Editing an antibody Fv against a MarR family regulator

An arginine on one of the target's helices is the most distinctive residue of this site: in the starting model, acidic, aromatic and aliphatic side chains from both antibody chains gather around it. The target is a DNA-binding MarR family transcriptional regulator from Paraburkholderia. All structures and binding effects here are computed, and none has been measured.

Target: MFDHCLYFNSSALSRLVEREWGAVYAGFGLTPPQGFVLRVVLATPGCLSSQVADLLGIARPTATRLLDNLSDKGLVERRQGETDGREWRVYATRAGKALERPINEASAQIAKNLRARVGPELFEAAVTSMHNVRKALG

Starting Fv: VH: QVQLQHSGGGLEQPGGSLRISCAASGFTKGFQLMSWVRQAPGKGLQWVSTIFLNVRFIHYADSVRGRFTVSRDTSKNMVYLQMNSLRVEDTALYYCVKIEREDDFWGQGTLVTVSS VL: DIQMTQSPATLSVSPGETVTLSCRASQSVEDDLAWYRHKAGQAPMILVSGASRRLSGAPARFSGSGYGTEFTLTITSLQSEDFAVYYCLQFGHLPETFGQGTKVEVK

Predicted complex (target, then binder):
Amino acid sequence: MFDHCLYFNSSALSRLVEREWGAVYAGFGLTPPQGFVLRVVLATPGCLSSQVADLLGIARPTATRLLDNLSDKGLVERRQGETDGREWRVYATRAGKALERPINEASAQIAKNLRARVGPELFEAAVTSMHNVRKALG
Amino acid sequence: QVQLQHSGGGLEQPGGSLRISCAASGFTKGFQLMSWVRQAPGKGLQWVSTIFLNVRFIHYADSVRGRFTVSRDTSKNMVYLQMNSLRVEDTALYYCVKIEREDDFWGQGTLVTVSS
Amino acid sequence: DIQMTQSPATLSVSPGETVTLSCRASQSVEDDLAWYRHKAGQAPMILVSGASRRLSGAPARFSGSGYGTEFTLTITSLQSEDFAVYYCLQFGHLPETFGQGTKVEVK
Repeated sequence: MFDHCLYFNSSALSRLVEREWGAVYAGFGLTPPQGFVLRVVLATPGCLSSQVADLLGIARPTATRLLDNLSDKGLVERRQGETDGREWRVYATRAGKALERPINEASAQIAKNLRARVGPELFEAAVTSMHNVRKALG
Repeated sequence: QVQLQHSGGGLEQPGGSLRISCAASGFTKGFQLMSWVRQAPGKGLQWVSTIFLNVRFIHYADSVRGRFTVSRDTSKNMVYLQMNSLRVEDTALYYCVKIEREDDFWGQGTLVTVSS
Repeated sequence: DIQMTQSPATLSVSPGETVTLSCRASQSVEDDLAWYRHKAGQAPMILVSGASRRLSGAPARFSGSGYGTEFTLTITSLQSEDFAVYYCLQFGHLPETFGQGTKVEVK
């Protein structure tokens, strides 16, 4: 009924994709947003919460809450900046570091499976189109 | 306080099987990451397996892959190491290790002896 | 697997001395390196993580440094409990690997 509506299709697709990623990240005791924040911290040690928010396209209060959740789980920690004592830089703990390879491998496998199910050409076109629309709307 | 209670262990013949276990108590909030580490007589420490208690990801050292299996009882916070096809070189003191943030907590170890 | 090489293998010293132990990785582990003290009859004790960050349970006389492939642990004013075997552990790559150990013994 709403097959031509951008809002309907993007929302419906988001729920389907979240189901797939949700199942994988639940195996690590994480939600997909928590998992992606952890991956940003692992790739960019010493990042600020504002940089996490920018990279993931989320609100700064949301990034702070996700980092707090990861800190409560013992996967990240904040350290006071040496140059500016009001800066708090985020680092992965040893426990968080131990998750890096498993999480990256699991995420790659889900993407590979989804690409095969959808078909490589349609998958790539859809990702590119969604990225371009997101950039145009921002 | 974090407490790691070892059980099991003992003497077994080559080719035999043995199960050892580790119970964890007193943990604060945190992710449930554990490892098995062993030390053969007169040798250094060797990492055997890394375990995420609430997930199916378990990594094994090549020397034990296919012979050792980790399992858990989530209701009791128990981790088990099932050792099959035992070899003399598996003789060691086996520690379970709980990893929290940058710190870790070690049990006192369980001795496993494999000899004819 | 990342090979960790410790030196010296054995160090004979007197109480109160300052010693430096070395650990070399076969490829970069950045600062993902820990140091342990292992006294006979006891479980290993972590002293330093992140190459240089002393853990709250470790005495102030322990300090670590290094990055990449070369790491050191310095023990100032050795105490009686410091005569033990010391291990480095890299946790930057799976599987995590220990060095072979450095034995610190009384002269």

Binder residues carry H: for the heavy chain or L: for the light chain, while target residues, such as that arginine, R94, have no prefix. Numbering is sequential along each chain, with no antibody scheme. Each variant is built on and compared with the template, meaning the best design so far.

According to the prediction, H:I99Q/L:R53N makes the binder worse at holding the target. In the template, H:I99 in CDR-H3 lies against R94, and L:R53 in CDR-L2 sits near the like-charged R79. The variant has no reliable pose to inspect. Glutamine may be a poorer partner for the hydrocarbon stem of R94, but either edit could be responsible.

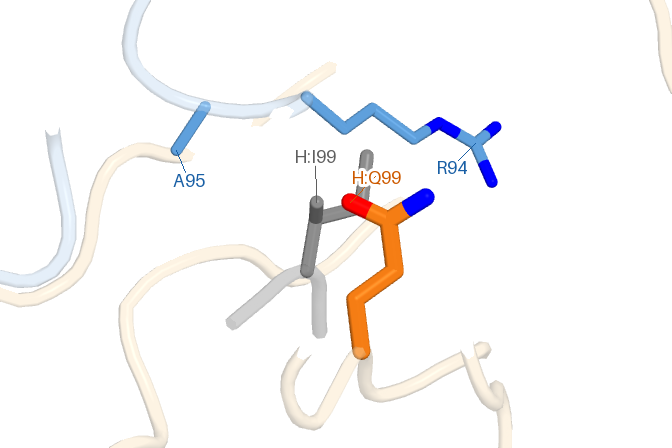
H:I99Q beside target R94 and A95, with the old side chain gray, the new one orange and target residues blue. The close-ups each come from a single predicted structure, whose polar contacts are dashed; only those that persist from model to model count as bonds in the text.

By the model's reckoning, the H:L33F variant is about as good a binder as the template. This CDR-H1 position touches A95 and A98 as either leucine or phenylalanine. Salt bridges appear from H:E102 to R79 and from L:D31 to K97, while H:F31 leaves F28 and L99, so the changes may cancel. The template keeps leucine.

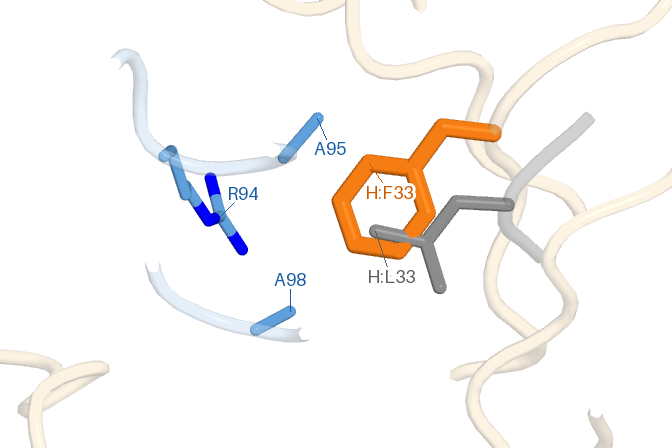
H:L33F with target R94, A95 and A98.

L:D32Q/L:E96W is a predicted loss for binding. It removes the acids that pair with K97 (L:D32, in CDR-L1) and R94 (L:E96, in CDR-L3). Lost charge pairing or the bulk of tryptophan could be the cause, but the model cannot place this variant with confidence.

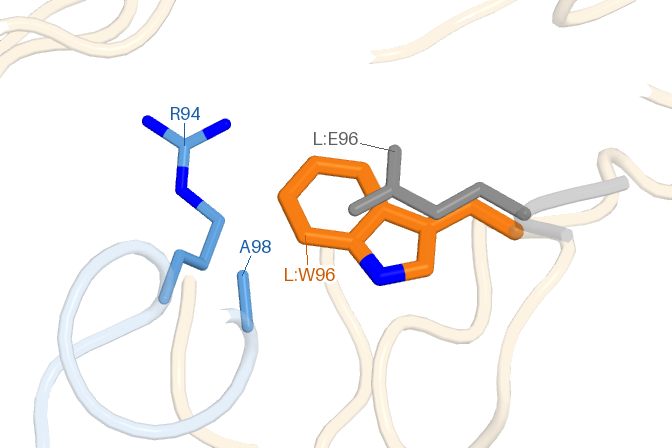
L:E96W with target R94 and A98.

H:L33V leaves the binder's predicted hold on the target about the same. The shorter valine only grazes A95 and no longer reaches A98, while H:F52 picks up P102. Since phenylalanine is also neutral here, the position seems tolerant of hydrophobic side chains of different sizes. The edit is not kept.

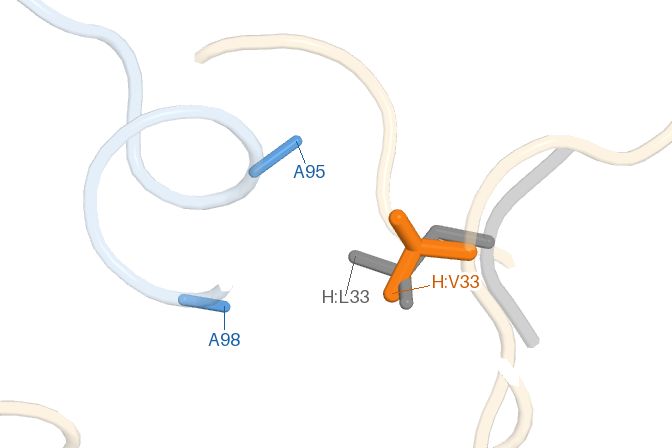
H:L33V with target A95 and A98.

The model rates the L:R53Y variant about level with the template, which stays unchanged. Tyrosine removes the positive charge near R79 but finds no lasting contact of its own. That suggests the apparent repulsion costs little.

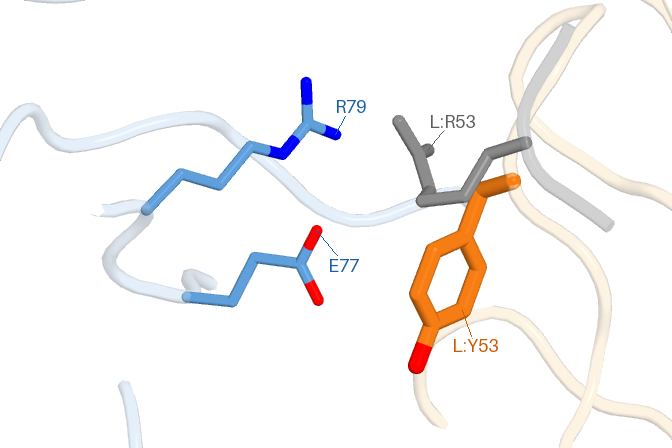
L:R53Y with target E77 and R79.

L:R53N alone is a computed loss for binding, and no dependable pose emerges. Asparagine removes the same charge as tyrosine, so charge alone cannot explain the result; perhaps this position needs a large side chain. This edit could also account for the earlier H:I99Q/L:R53N result, leaving the effect of H:I99Q unknown.

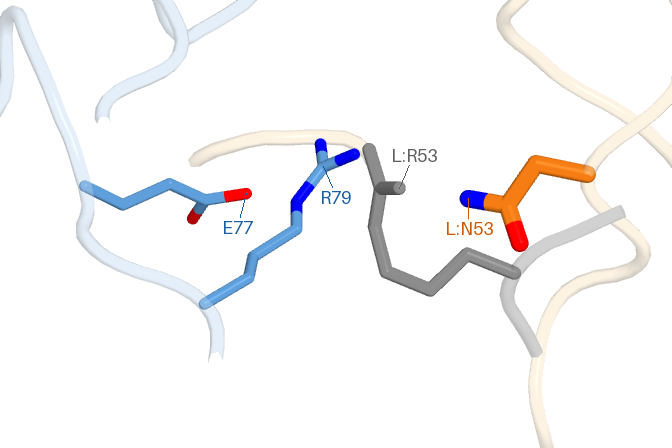
L:R53N with target E77 and R79.

According to the prediction, H:F31W/H:L33V makes the binder no better or worse at holding the target. H:F31 in CDR-H1 rests against F28, G29, K73, L75 and L99, whereas tryptophan makes no consistent contact. H:V33 still touches A95. The contacts do not explain why losing so much packing is tolerated. Neither edit carries forward.

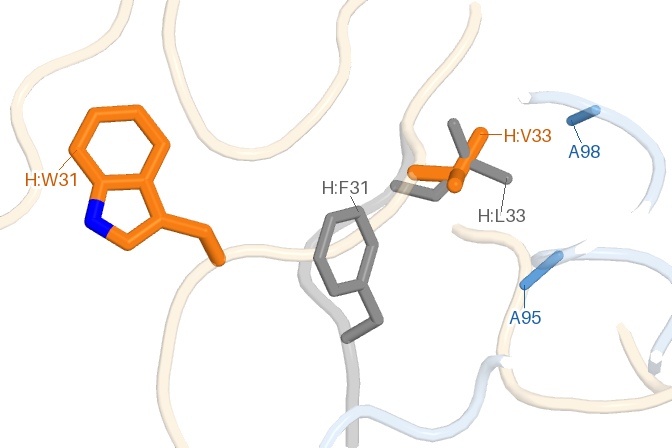
H:F31W/H:L33V with target A95 and A98, the old binder laid onto the new pose.

By the model's reckoning, the H:V55S variant binds about as well as the template. Valine in CDR-H2 leans on G27 and F28. Serine keeps the F28 contact and hydrogen bonds to the G27 backbone, while H:F31 loses touch with F28. This looks like an even trade of nonpolar contact for polar, and valine stays.

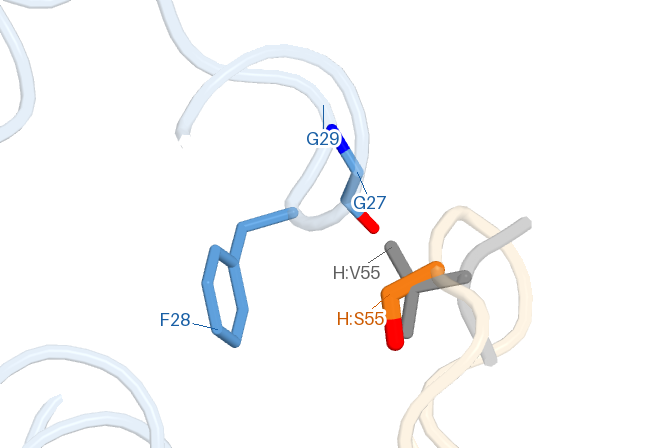
H:V55S with target G27, F28 and G29.

H:F57W/H:R101T/L:E96W is a large predicted loss for binding. In the template, H:F57 in CDR-H2 covers P102, and L:E96 pairs with R94. H:R101 in CDR-H3 lies along G74 and T93 and hydrogen bonds to the backbones of S71 and R94. The variant yields no trustworthy pose. L:E96W now appears in two weaker variants, which makes it suspect, though neither isolates it.

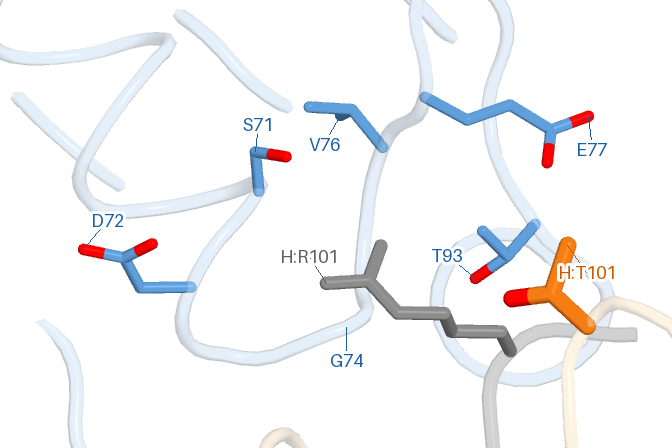
H:R101T with target S71, G74, E77 and T93.

According to the prediction, L:D32F makes the binder better at holding the target, and this variant becomes the template. Phenylalanine gives up the salt bridge to K97 but still lies against that lysine, and L:R53 now settles against R79. Exposed salt bridges often earn little because both partners must shed water, so a ring covering the lysine's methylene groups may be worth more.

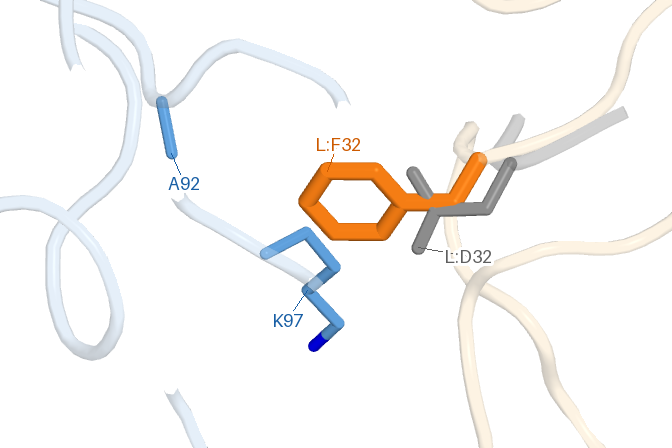
L:D32F with target A92 and K97.

The L:E30K/L:R53T variant is modelled as a weaker binder than the new template. L:E30 in CDR-L1 only brushes K97, whereas lysine forms a salt bridge with E100, and L:H93 gains a hydrogen bond to target R101. Threonine, however, nearly loses the contact that L:R53 makes with R79. That fits a need for size at this position, although the edits are not separated. Both are dropped.

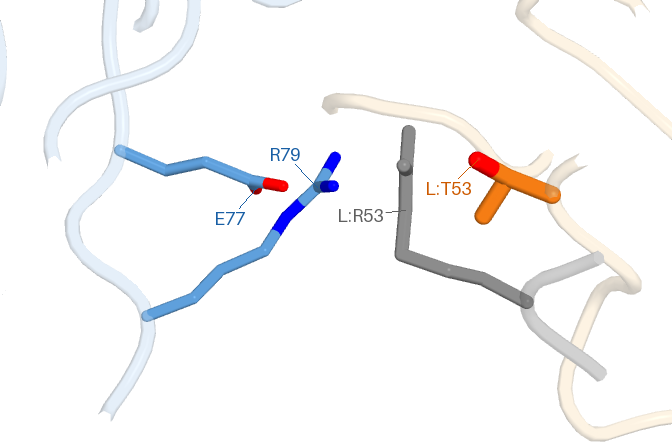
L:R53T with target E77 and R79.

H:F31I/H:R101G/H:E102H is a predicted gain for binding, and all three edits join the template. In CDR-H3, H:E102 sits near the like-charged E77, whereas histidine hydrogen bonds to E77 and rests on T93. Glycine gives up the arginine's contacts with S71 and G74, and its backbone hydrogen bonds to those of R94 and A95. H:I31 has no stable contact here, where phenylalanine touches F28, L30 and L75. Relieved repulsion and a closer backbone fit are plausible reasons, but no single edit can take the credit.

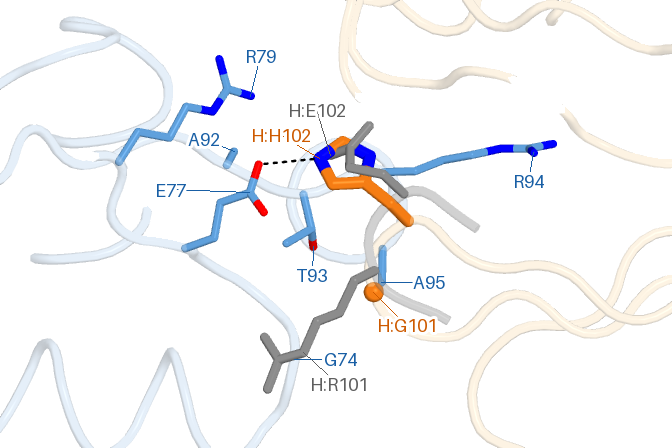
H:R101G/H:E102H with target E77, T93, R94 and A95.

L:D31W improves the binder's predicted hold on the target and is carried forward. The CDR-L1 aspartate forms a salt bridge with R79; tryptophan instead lies against Y91, and R79 finds a hydrogen bond with the backbone of L:G50. As at neighbouring L:F32, aromatic packing seems to outweigh an ion pair.

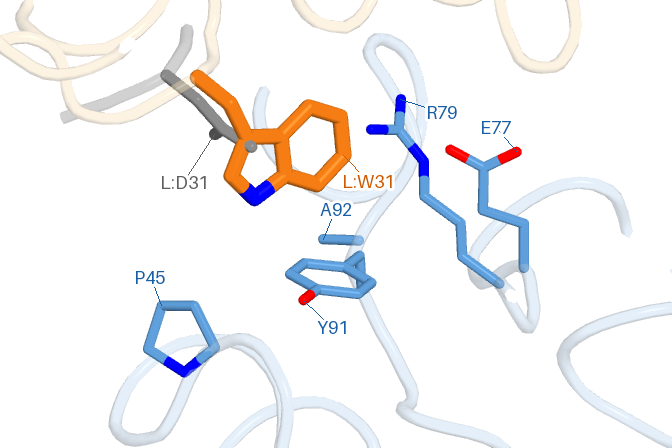
L:D31W with target P45, R79 and Y91.

By the model's reckoning, the H:F52L/L:L94E variant is a stronger binder than the template, and replaces it. In CDR-H2, phenylalanine touches A98, L99 and P102, while leucine shifts to F28 and L99. In CDR-L3, glutamate keeps leucine's contact with target R101 and adds a salt bridge to it. Either change could supply the gain. The bridge from L:E96 to R94 disappears, suggesting that it is dispensable in this setting.

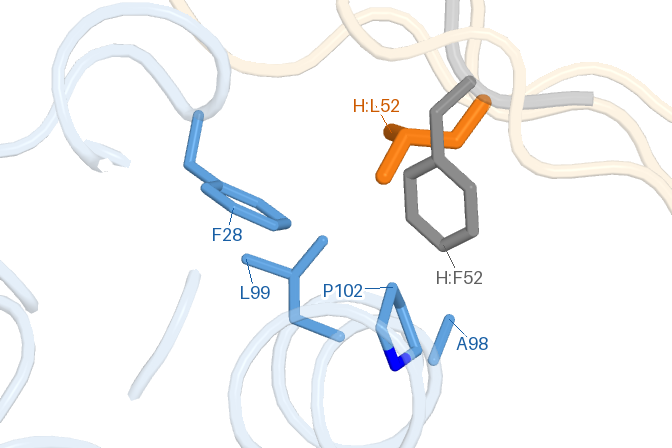
H:F52L with target F28, A98, L99 and P102.

The best design overall is H:F31I/H:F52L/H:R101G/H:E102H/L:D31W/L:D32F/L:L94E. It is predicted to bind far better than the starting Fv, and its interface is modelled with confidence.

Final Fv: VH: QVQLQHSGGGLEQPGGSLRISCAASGFTKGIQLMSWVRQAPGKGLQWVSTILLNVRFIHYADSVRGRFTVSRDTSKNMVYLQMNSLRVEDTALYYCVKIEGHDDFWGQGTLVTVSS VL: DIQMTQSPATLSVSPGETVTLSCRASQSVEWFLAWYRHKAGQAPMILVSGASRRLSGAPARFSGSGYGTEFTLTITSLQSEDFAVYYCLQFGHEPETFGQGTKVEVK

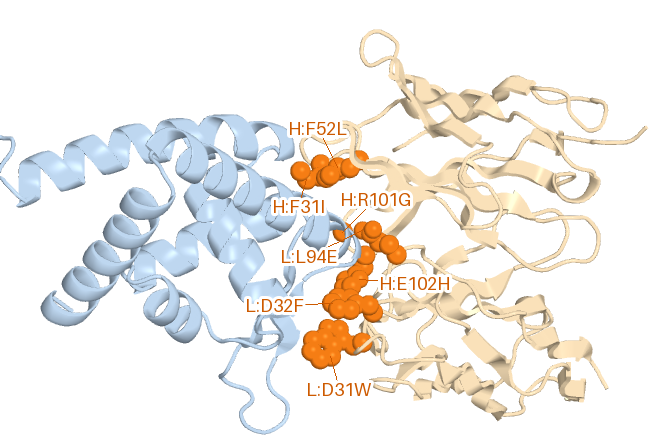
The final complex, with the target pale blue, the binder pale orange and side chains that differ from the start as orange spheres.

The predictions favor a binder that surrounds R94. In the final model, H:D104 supplies the salt bridge, L:Y36 a hydrogen bond, and H:I99 and L:F91 the packing, though none of these is tested alone. Next to them, the favored CDR-H3 combines a glycine, H:G101, against the backbone of R94 and A95 with a hydrogen-bonding partner for E77, H:H102. The clearest evidence, from single edits, supports aromatics in CDR-L1: L:W31 against P45 and Y91, and L:F32 against K97.

The patch around F28, A95, L99 and P102 takes hydrophobic side chains from H:I31, H:L33, H:L52, H:V55 and H:F57, with latitude in size at H:L33 and room for serine at H:V55. An acid facing target R101, L:E94, is favored together with H:L52. The predictions argue against shortening L:R53, which ends up paired with E77, and less certainly against tryptophan at L:E96. They also caution against judging by salt bridges alone, since several predicted improvements here give one up.